Q: What are the two sequences?

A: The target is a bacterial VOC domain-containing protein, or possibly one domain of it: MTNRLSPVPEGFHTVTPYLMVPDADRMVGFMEQTFAAEETFRARGSAGGTHVEVRVGDSMVMIGGLPGRDPQPAAIFLYMGGVDDIYGRALAAGATPIEEPEDRHSDGDRRAGFADPFGNSWFVAQRIEDISREELQERYDGRA

The binder is a nanobody of 112 residues, starting as: EVQLVESGGGLVQAGGSLRLSCVASGIIFDDNVMAWYRQPPGNERDWVATIYKRRTYYADSVKGRFTVSRDNAKNTLYLQMNSLEPEDTATYYCWDGKYEIWGQGTLVTVSS

This is the structural model for those sequences.
């Protein structure tokens, strides 16, 4: 009999972010307020802490929470609508600014960035101009 | 002691306007992130607006109707609420991100 299980569990993608923080509940709360994220599962983790799975848009993010753990900062880039709304929510949820929302003509994106209370960097962008790969290189070169 | 006190809530008819104040004591208004939240009856607290330096950000449900501002000379954060709707009925809370403190809230009731 052939194996019929997918190696990628339902709701996940091959690349799945894994955030390591001392306080999983705080991390989940930040993501819920900032991204309208949805917790889909939680359990005790393998080291006695907390494992949580949180959906953001079409993607799953795993969270490992263990009191006393030194944070291991991640950098996450998100494509979502509502960049200004997300930035305002992030600051109100305790984030510190990295980049205020701004149109970036070199990329065709409106983008913002902020650090959460655990030091993870979050960049959120929405496509505002459809730029061909050829034109993108020209803009980076300064010829566009 | 660091303290936030909201005021200006009350009963208002739909379509009306109301201005909320949040007076701070023991806080230096040095461009802190400050925010307004609201909690509708029987519901969870929702974000309304954020001010940071001179920039303001709003929830979609209030954009164009509400304006957040602050007056550093009076140590006061404001929320001007226009074109009020019954769905705006809630207890409104002020929050300061530097000290991570909340006010006690002020009730706004919008009648149809």
């Amino acid at each position: 009999m052939t194996n019929r299980l997918s190696p990628v569990p339902e709701g996940f993608h091959t690349v799945t972010p894994y955030l390591m923080v001392p306080d999983a509940d705080r991390m989940v709360g930040f993501m819920e307020q900032t991204f309208a994220a949805e917790e889909t599962f939680r359990a005790r983790g393998s080291a006695g802490g907390t494992h949580v799975e949180v959906r953001v848009g079409d993607s799953m993010v795993m969270i490992g929470g263990l009191p006393g753990r030194d944070p291991q900062p991640a950098a996450i880039f998100l494509y979502m609508g509502g960049v200004d709304d997300i930035y305002g929510r992030a600051l109100a949820a305790g984030a510190t600014p990295i980049e205020e929302p701004e149109d970036r003509h070199s990329d065709g994106d409106r983008r913002a960035g902020f650090a959460d209370p655990f030091g993870n960097s979050w960049f959120v962008a929405q496509r505002i101009e459809d730029i061909s790969r050829e034109e993108l290189q020209e803009r980076y070169d300064g010829r566009a | 002691e660091v303290q936030l006190v909201e005021s200006g809530g009350g009963l208002v008819q739909a379509g009306g306007s109301l201005r909320l104040s949040c007076v701070a004591s023991g806080i230096i208004f040095d461009d802190n992130v400050m925010a307004w939240y609201r909690q509708p009856p029987g519901n969870e607290r929702d974000w309304v607006a954020t001010i940071y330096k001179r920039r303001t950000y709003y929830a979609d449900s209030v954009k164009g109707r509400f304006t957040v501002s602050r007056d550093n000379a009076k140590n006061t954060l404001y929320l001007q609420m226009n074109s009020l709707e019954p769905e705006d009925t809630a207890t409104y809370y002020c929050w300061d991100g530097k000290y991570e403190i909340w006010g006690q809230g002020t009730l706004v009731t919008v009648s149809s």

Residues are numbered sequentially along each chain, without an antibody numbering scheme. All structures and outcomes here come from computation, not measurement.

Q: Where does the nanobody sit?

A: Mainly on the target's helical stretch from Asp84 to Ala93, with nearby Gln33, Pro97 on a strand, and Glu100 and Pro101 in a loop. It meets this site with framework residues and all three binding loops, CDR1 to CDR3. Each mutant is built on, and compared with, the best design so far, called the reference.

Q: What does Y57L do to the starting nanobody?

A: It is predicted to bind far more weakly. Tyr57, in CDR2, lies against the target's Asp84, Tyr87, Gly88 and Pro101, and with leucine the model finds no reliable placement for the nanobody. Glycine leaves room for a flat ring to approach the helix, and leucine probably cannot cover the same surface.

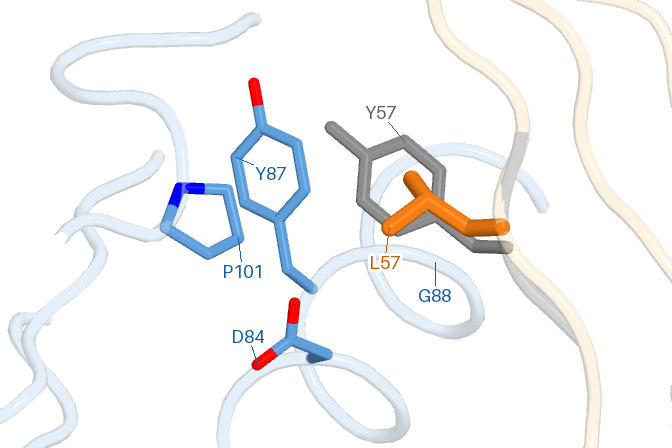
Y57L beside target Asp84, Tyr87, Gly88 and Pro101, with the old side chain gray, the new one orange and target residues blue. In every panel, a dashed line is a polar contact in that particular model; a bond that most other predictions lack is treated as absent in the text.

Q: And V33L?

A: The calculation strongly disfavors it. Val33, in CDR1, touches the target's Leu91, while the mutant has no convincing binding mode. Leucine is still hydrophobic, so its extra length or different branching may be the trouble.

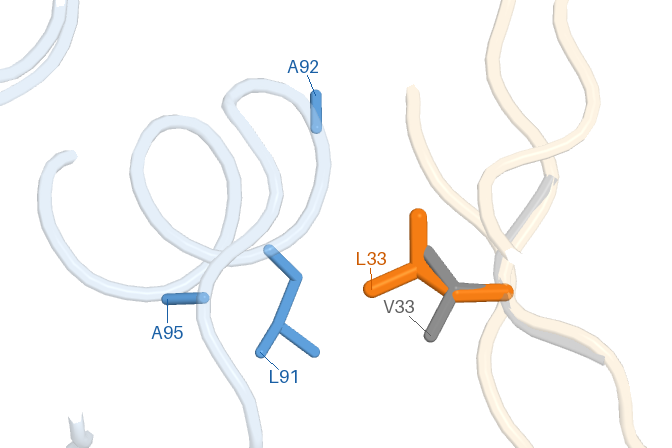
V33L overlaid on the reference pose, near target Leu91, Ala92 and Ala95.

Q: How does Y52K with Y57A fare?

A: This mutant is a much poorer predicted binder. Tyr52, in CDR2, rests on the target's Leu91 and Pro97, a nonpolar patch that seems ill suited to a charge, and alanine removes the ring of the binder's Tyr57. No dependable complex emerges, and either substitution could be responsible.

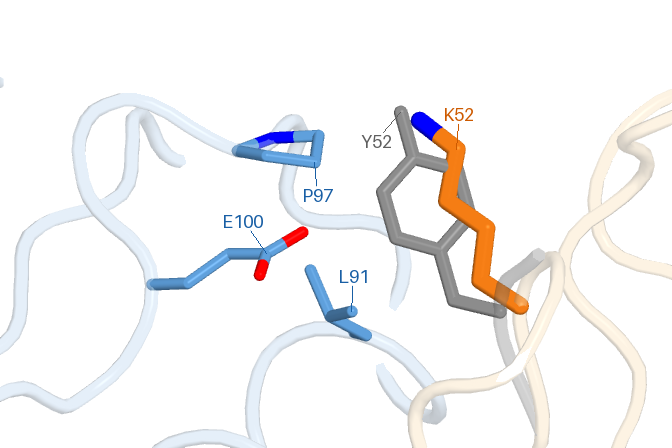
Y52K overlaid on the reference pose, near target Leu91, Pro97 and Glu100.

Q: What about Y57V with Y58T?

A: The pair is heavily disfavored by the calculation, and the nanobody's position becomes uncertain. In CDR2, Tyr58 only grazes the target's Asp85, whereas Tyr57 spans helix and loop. Valine's short reach is the likelier cause, though the two are not separated here.

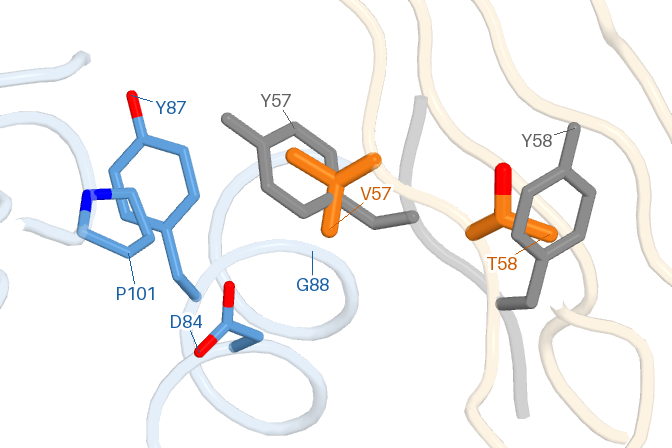
Y57V and Y58T with target Asp84, Tyr87, Gly88 and Pro101.

Q: What happens with Y52D and Y57L?

A: Predicted binding is far weaker, with no trustworthy pose. Aspartate would put a negative charge against the target's Leu91 and Pro97, near Glu100. But Y57L alone already costs the pose, so the aspartate's effect cannot be judged.

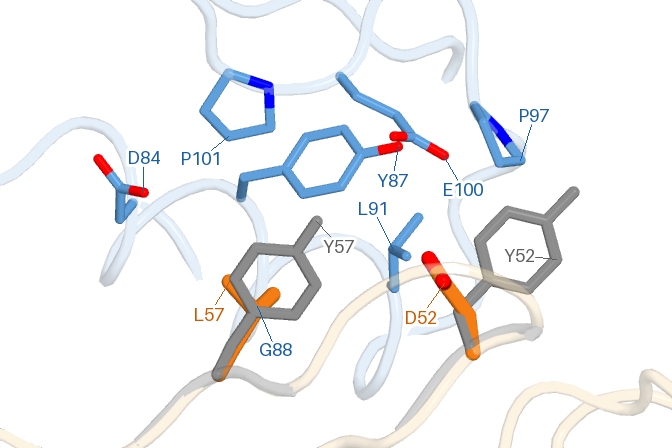
Y57L and Y52D overlaid on the reference pose, among target residues including Tyr87, Leu91, Pro97 and Pro101.

Q: And T50I with Y57N?

A: The result is a far poorer predicted binder, which the model cannot place reliably. Thr50, in CDR2, sits against the target's Gly88 and hydrogen-bonds to its backbone. Isoleucine lacks the hydroxyl for that, and asparagine lacks the ring of the binder's Tyr57. Both losses could contribute.

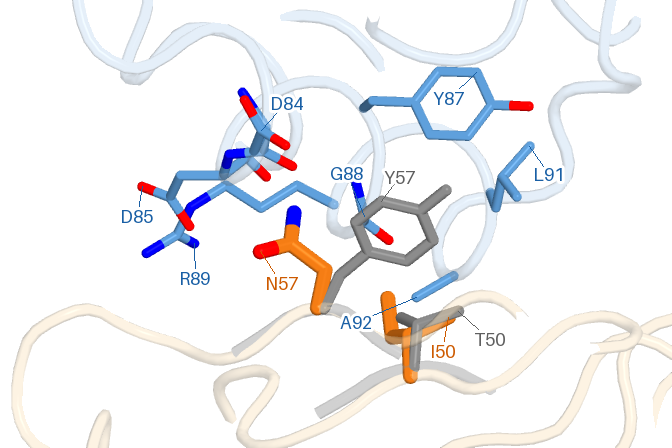
Y57N and T50I overlaid on the reference pose, near target residues including Asp84, Gly88 and Leu91.

Q: What does Y58K do?

A: It is predicted to bind more tightly, and becomes the reference. The binder's Lys58 only brushes the target's Asp85, just as the tyrosine does. A positive charge might suit that acidic neighborhood, but no salt bridge appears between them, and these contacts do not explain the gain.

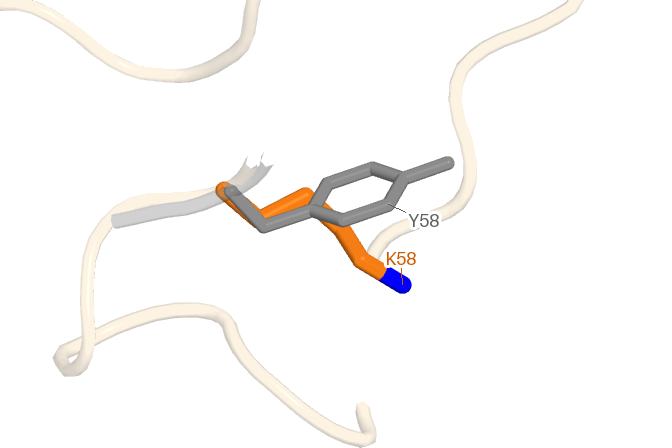
Y58K, with no target residue close enough to be drawn.

Q: With Lys58 carried forward, what about Y52H?

A: Predicted binding is about the same, so the reference stays. Histidine rests on the target's Leu91 and Pro97 as tyrosine does. A smaller ring apparently covers this patch well enough, without the tyrosine hydroxyl.

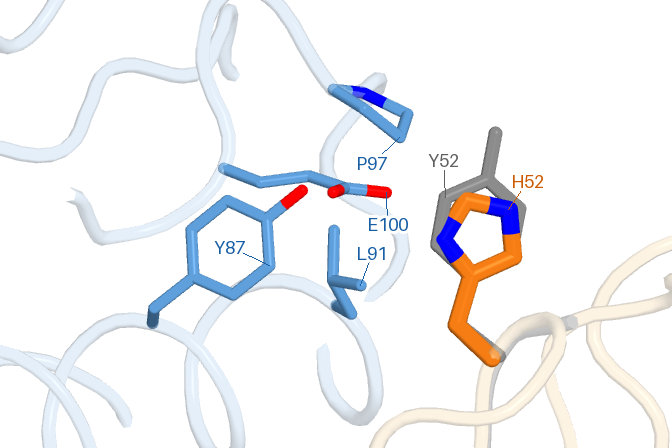
Y52H with target Tyr87, Leu91, Pro97 and Glu100.

Q: How does Y52W with R55L turn out?

A: The calculation disfavors it by a wide margin and yields no credible complex. In the reference, Arg55 of CDR2 lies along the target's Glu100, forms a salt bridge with it, and hydrogen-bonds to the backbone of Pro101. Leucine can make neither polar interaction. Tryptophan might also crowd the target's Leu91 and Pro97, but its share is unknown.

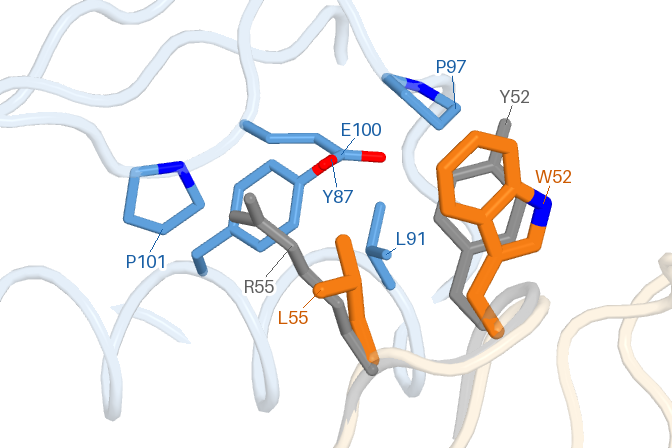
Y52W and R55L overlaid on the reference pose, near target Tyr87, Leu91, Pro97, Glu100 and Pro101.

Q: And T50Y?

A: It is predicted to bind much more weakly, with no settled pose. The binder's Thr50 fits against the target's Gly88 and Leu91 while bonding to the Gly88 backbone. Tyrosine has a hydroxyl too, but at the end of a large ring, probably too far out for that bond and too bulky for the space.

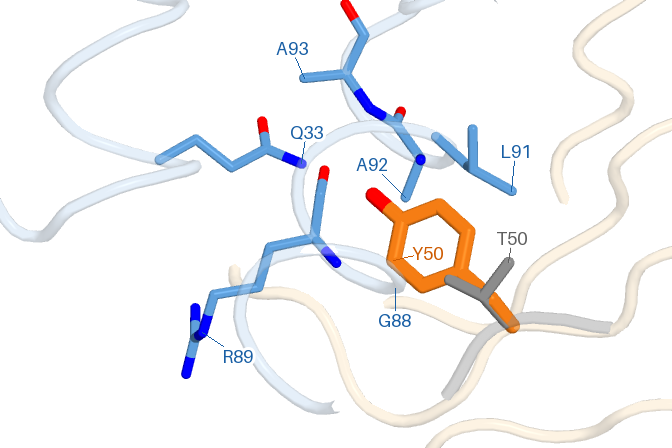
T50Y overlaid on the reference pose, near target residues including Gly88, Leu91 and Ala92.

Q: What about W95F?

A: This is a much poorer predicted binder, although it keeps a pose. Trp95, in CDR3, presses against the target's Ala92, which the smaller phenylalanine hardly reaches. The binder's Tyr37 also loses its hydrogen bond to the Ala92 backbone. A new salt bridge from binder Asp46 to target Arg89 apparently does not make up for the looser hold on the helix end.

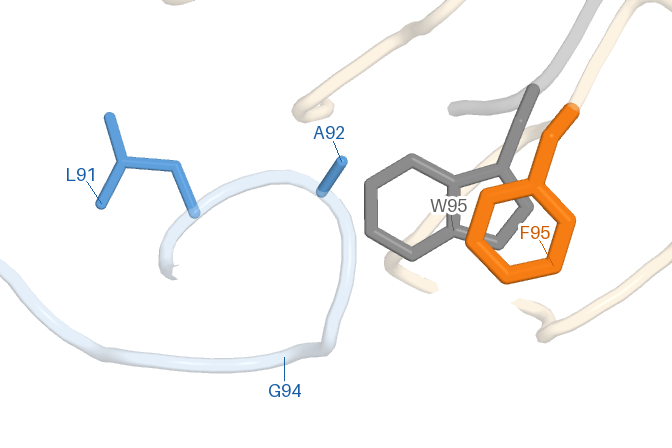
W95F with target Leu91, Ala92 and Gly94.

Q: How does V33M with Y57L fare?

A: It is strongly disfavored by the calculation, and the binding mode is unresolved. Methionine puts a longer chain where the binder's Val33 meets the target's Leu91. Since Y57L alone does comparable damage in the starting design, little can be concluded about methionine.

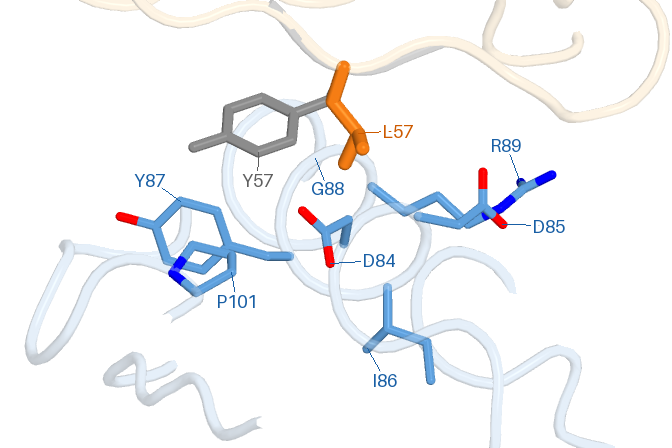
Y57L overlaid on the reference pose, near target residues including Asp84, Tyr87, Gly88 and Pro101.

Q: What does Y57G do?

A: Predicted binding becomes far weaker, and no reliable pose remains. Glycine removes the entire side chain that covers the target's Asp84, Tyr87, Gly88 and Pro101, and may also make CDR2 more flexible.

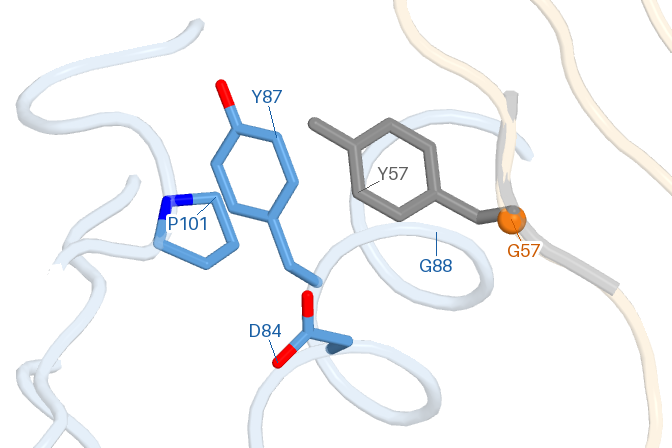
Y57G overlaid on the reference pose, near target Asp84, Tyr87, Gly88 and Pro101.

Q: And Y57N by itself?

A: It too is a far poorer predicted binder, without a convincing placement. Asparagine can hydrogen-bond, but offers little surface to the target's Tyr87, Gly88 and Pro101. Taken with leucine and glycine, this suggests that the site needs tyrosine's broad ring, beyond mere polarity or hydrophobicity.

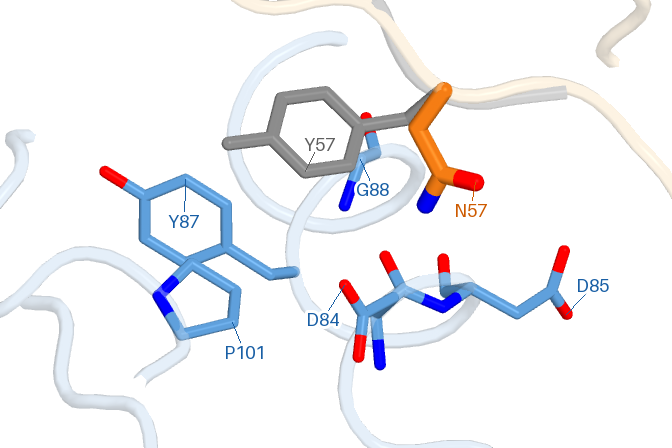
Y57N overlaid on the reference pose, near target Asp84, Asp85, Tyr87, Gly88 and Pro101.

Q: What happens with R55N?

A: The calculation strongly disfavors it and cannot dock the nanobody with confidence. Asparagine is short and neutral, so it cannot form arginine's salt bridge with the target's Glu100 and may not reach the Pro101 backbone. Length and positive charge probably both matter, which also fits the mutant containing R55L.

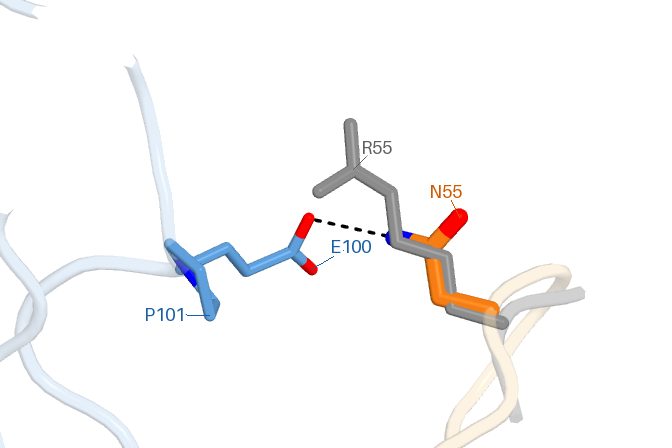
R55N with target Glu100 and Pro101.

Q: What about Y52H with W95K?

A: The pair is favored by the calculation and becomes the reference. The binder's His52 keeps the contacts with target Leu91 and Pro97, while Lys95 trades tryptophan's packing on target Ala92 for a hydrogen bond to its backbone. Exposed carbonyls near a helix end often suit a positively charged donor, which phenylalanine cannot supply.

Y52H alone makes little difference, so lysine is the likely source of the gain, though it is not tested separately. The binder's Arg55 now comes near the like-charged target Arg110, and its Tyr37 loses the bond to Ala92. That bond also goes with W95F, so its loss alone does not decide the outcome.

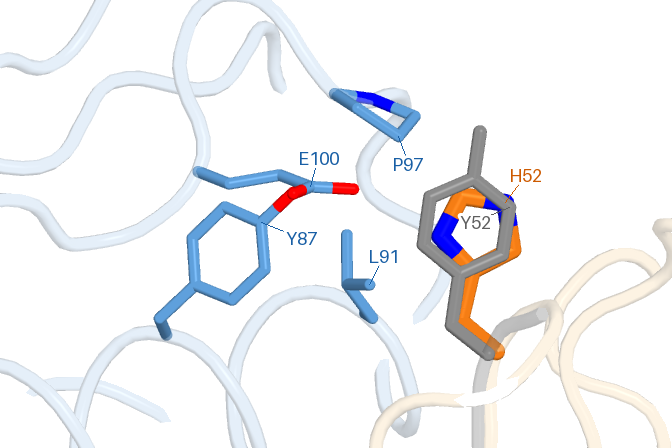
Y52H with target Tyr87, Leu91, Pro97 and Glu100.

Q: With His52, Lys58 and Lys95 in place, how does F29S with K58P fare?

A: The calculation is essentially indifferent, and neither substitution is kept. Position 29, in CDR1, has no lasting target contact as phenylalanine or serine, and Pro58 only skims the target's Asp85, like lysine. The binder's Arg55 no longer lies close to target Arg110, with no evident benefit. The result suggests that a positive charge at 58 is dispensable.

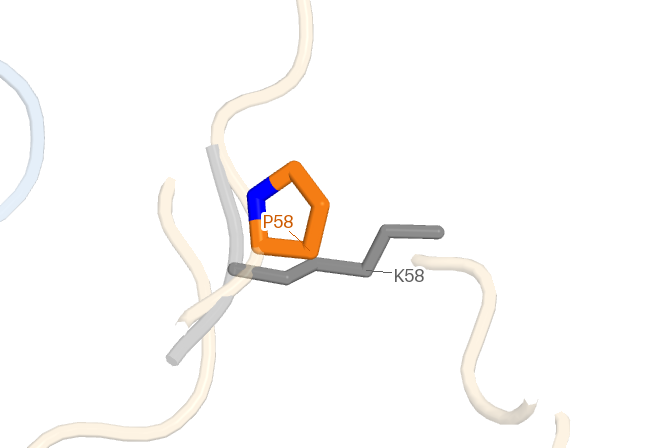
K58P, with no target residue close enough to be drawn.

Q: And T50I with R55I?

A: This mutant is predicted to bind far more weakly and has no dependable pose. The isoleucines remove the groups that bond to the target's Gly88 backbone, Glu100 and Pro101 backbone. Any relief from repulsion with target Arg110 seems to be outweighed, though the cost cannot be divided between the substitutions.

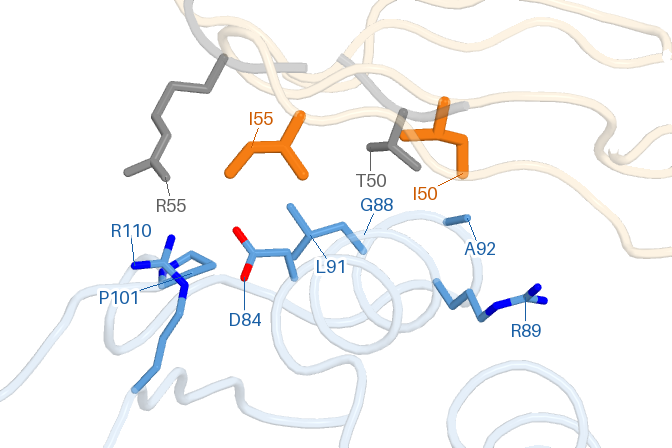
T50I and R55I with target residues including Gly88, Leu91, Pro101 and Arg110.

Q: Which design is best overall?

A: The one carrying Y52H, Y58K and W95K: EVQLVESGGGLVQAGGSLRLSCVASGIIFDDNVMAWYRQPPGNERDWVATIHKRRTYKADSVKGRFTVSRDNAKNTLYLQMNSLEPEDTATYYCKDGKYEIWGQGTLVTVSS

It is a far better predicted binder than the start, and its modelled interface is moderately confident.

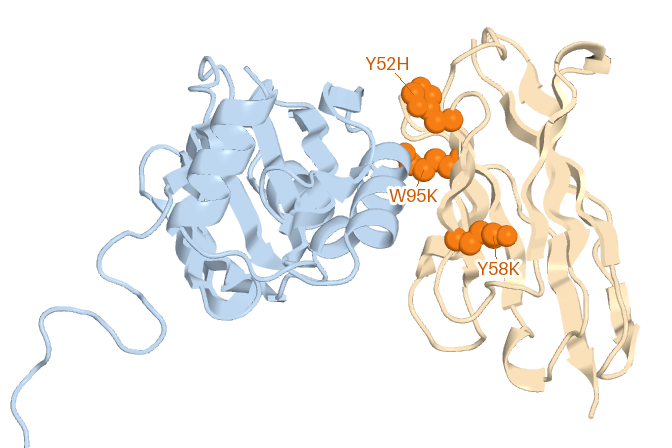
The whole final complex, with the target pale blue, the binder pale orange and side chains that differ from the start as orange spheres.

Q: What does this target want from a binder?

A: The predictions favor a close fit along the helix, with polar anchors on either side. On the binder, that means tyrosine's broad ring at 57 over target Tyr87 and Gly88, a compact valine at 33 against Leu91, and a small hydrogen-bonding threonine at 50. Position 52 accepts tyrosine or histidine over target Leu91 and Pro97. Arginine is favored at 55 for target Glu100 and the Pro101 backbone, and lysine appears to suit 95, bonding to the target's Ala92 backbone.

Other binder residues contribute contacts but are untested: Trp47 covers target Asp85, Gly88 and Arg89, Ala35 and Tyr37 meet Ala92, Tyr37 bonds to Gln33, and Lys63 pairs with Asp85. Binder positions 29 and 58 look more permissive, though lysine is favored over tyrosine at 58.

The predictions argue against smaller, nonaromatic residues at 57, added bulk at 33 or 50, a neutral residue at 55, and phenylalanine at 95.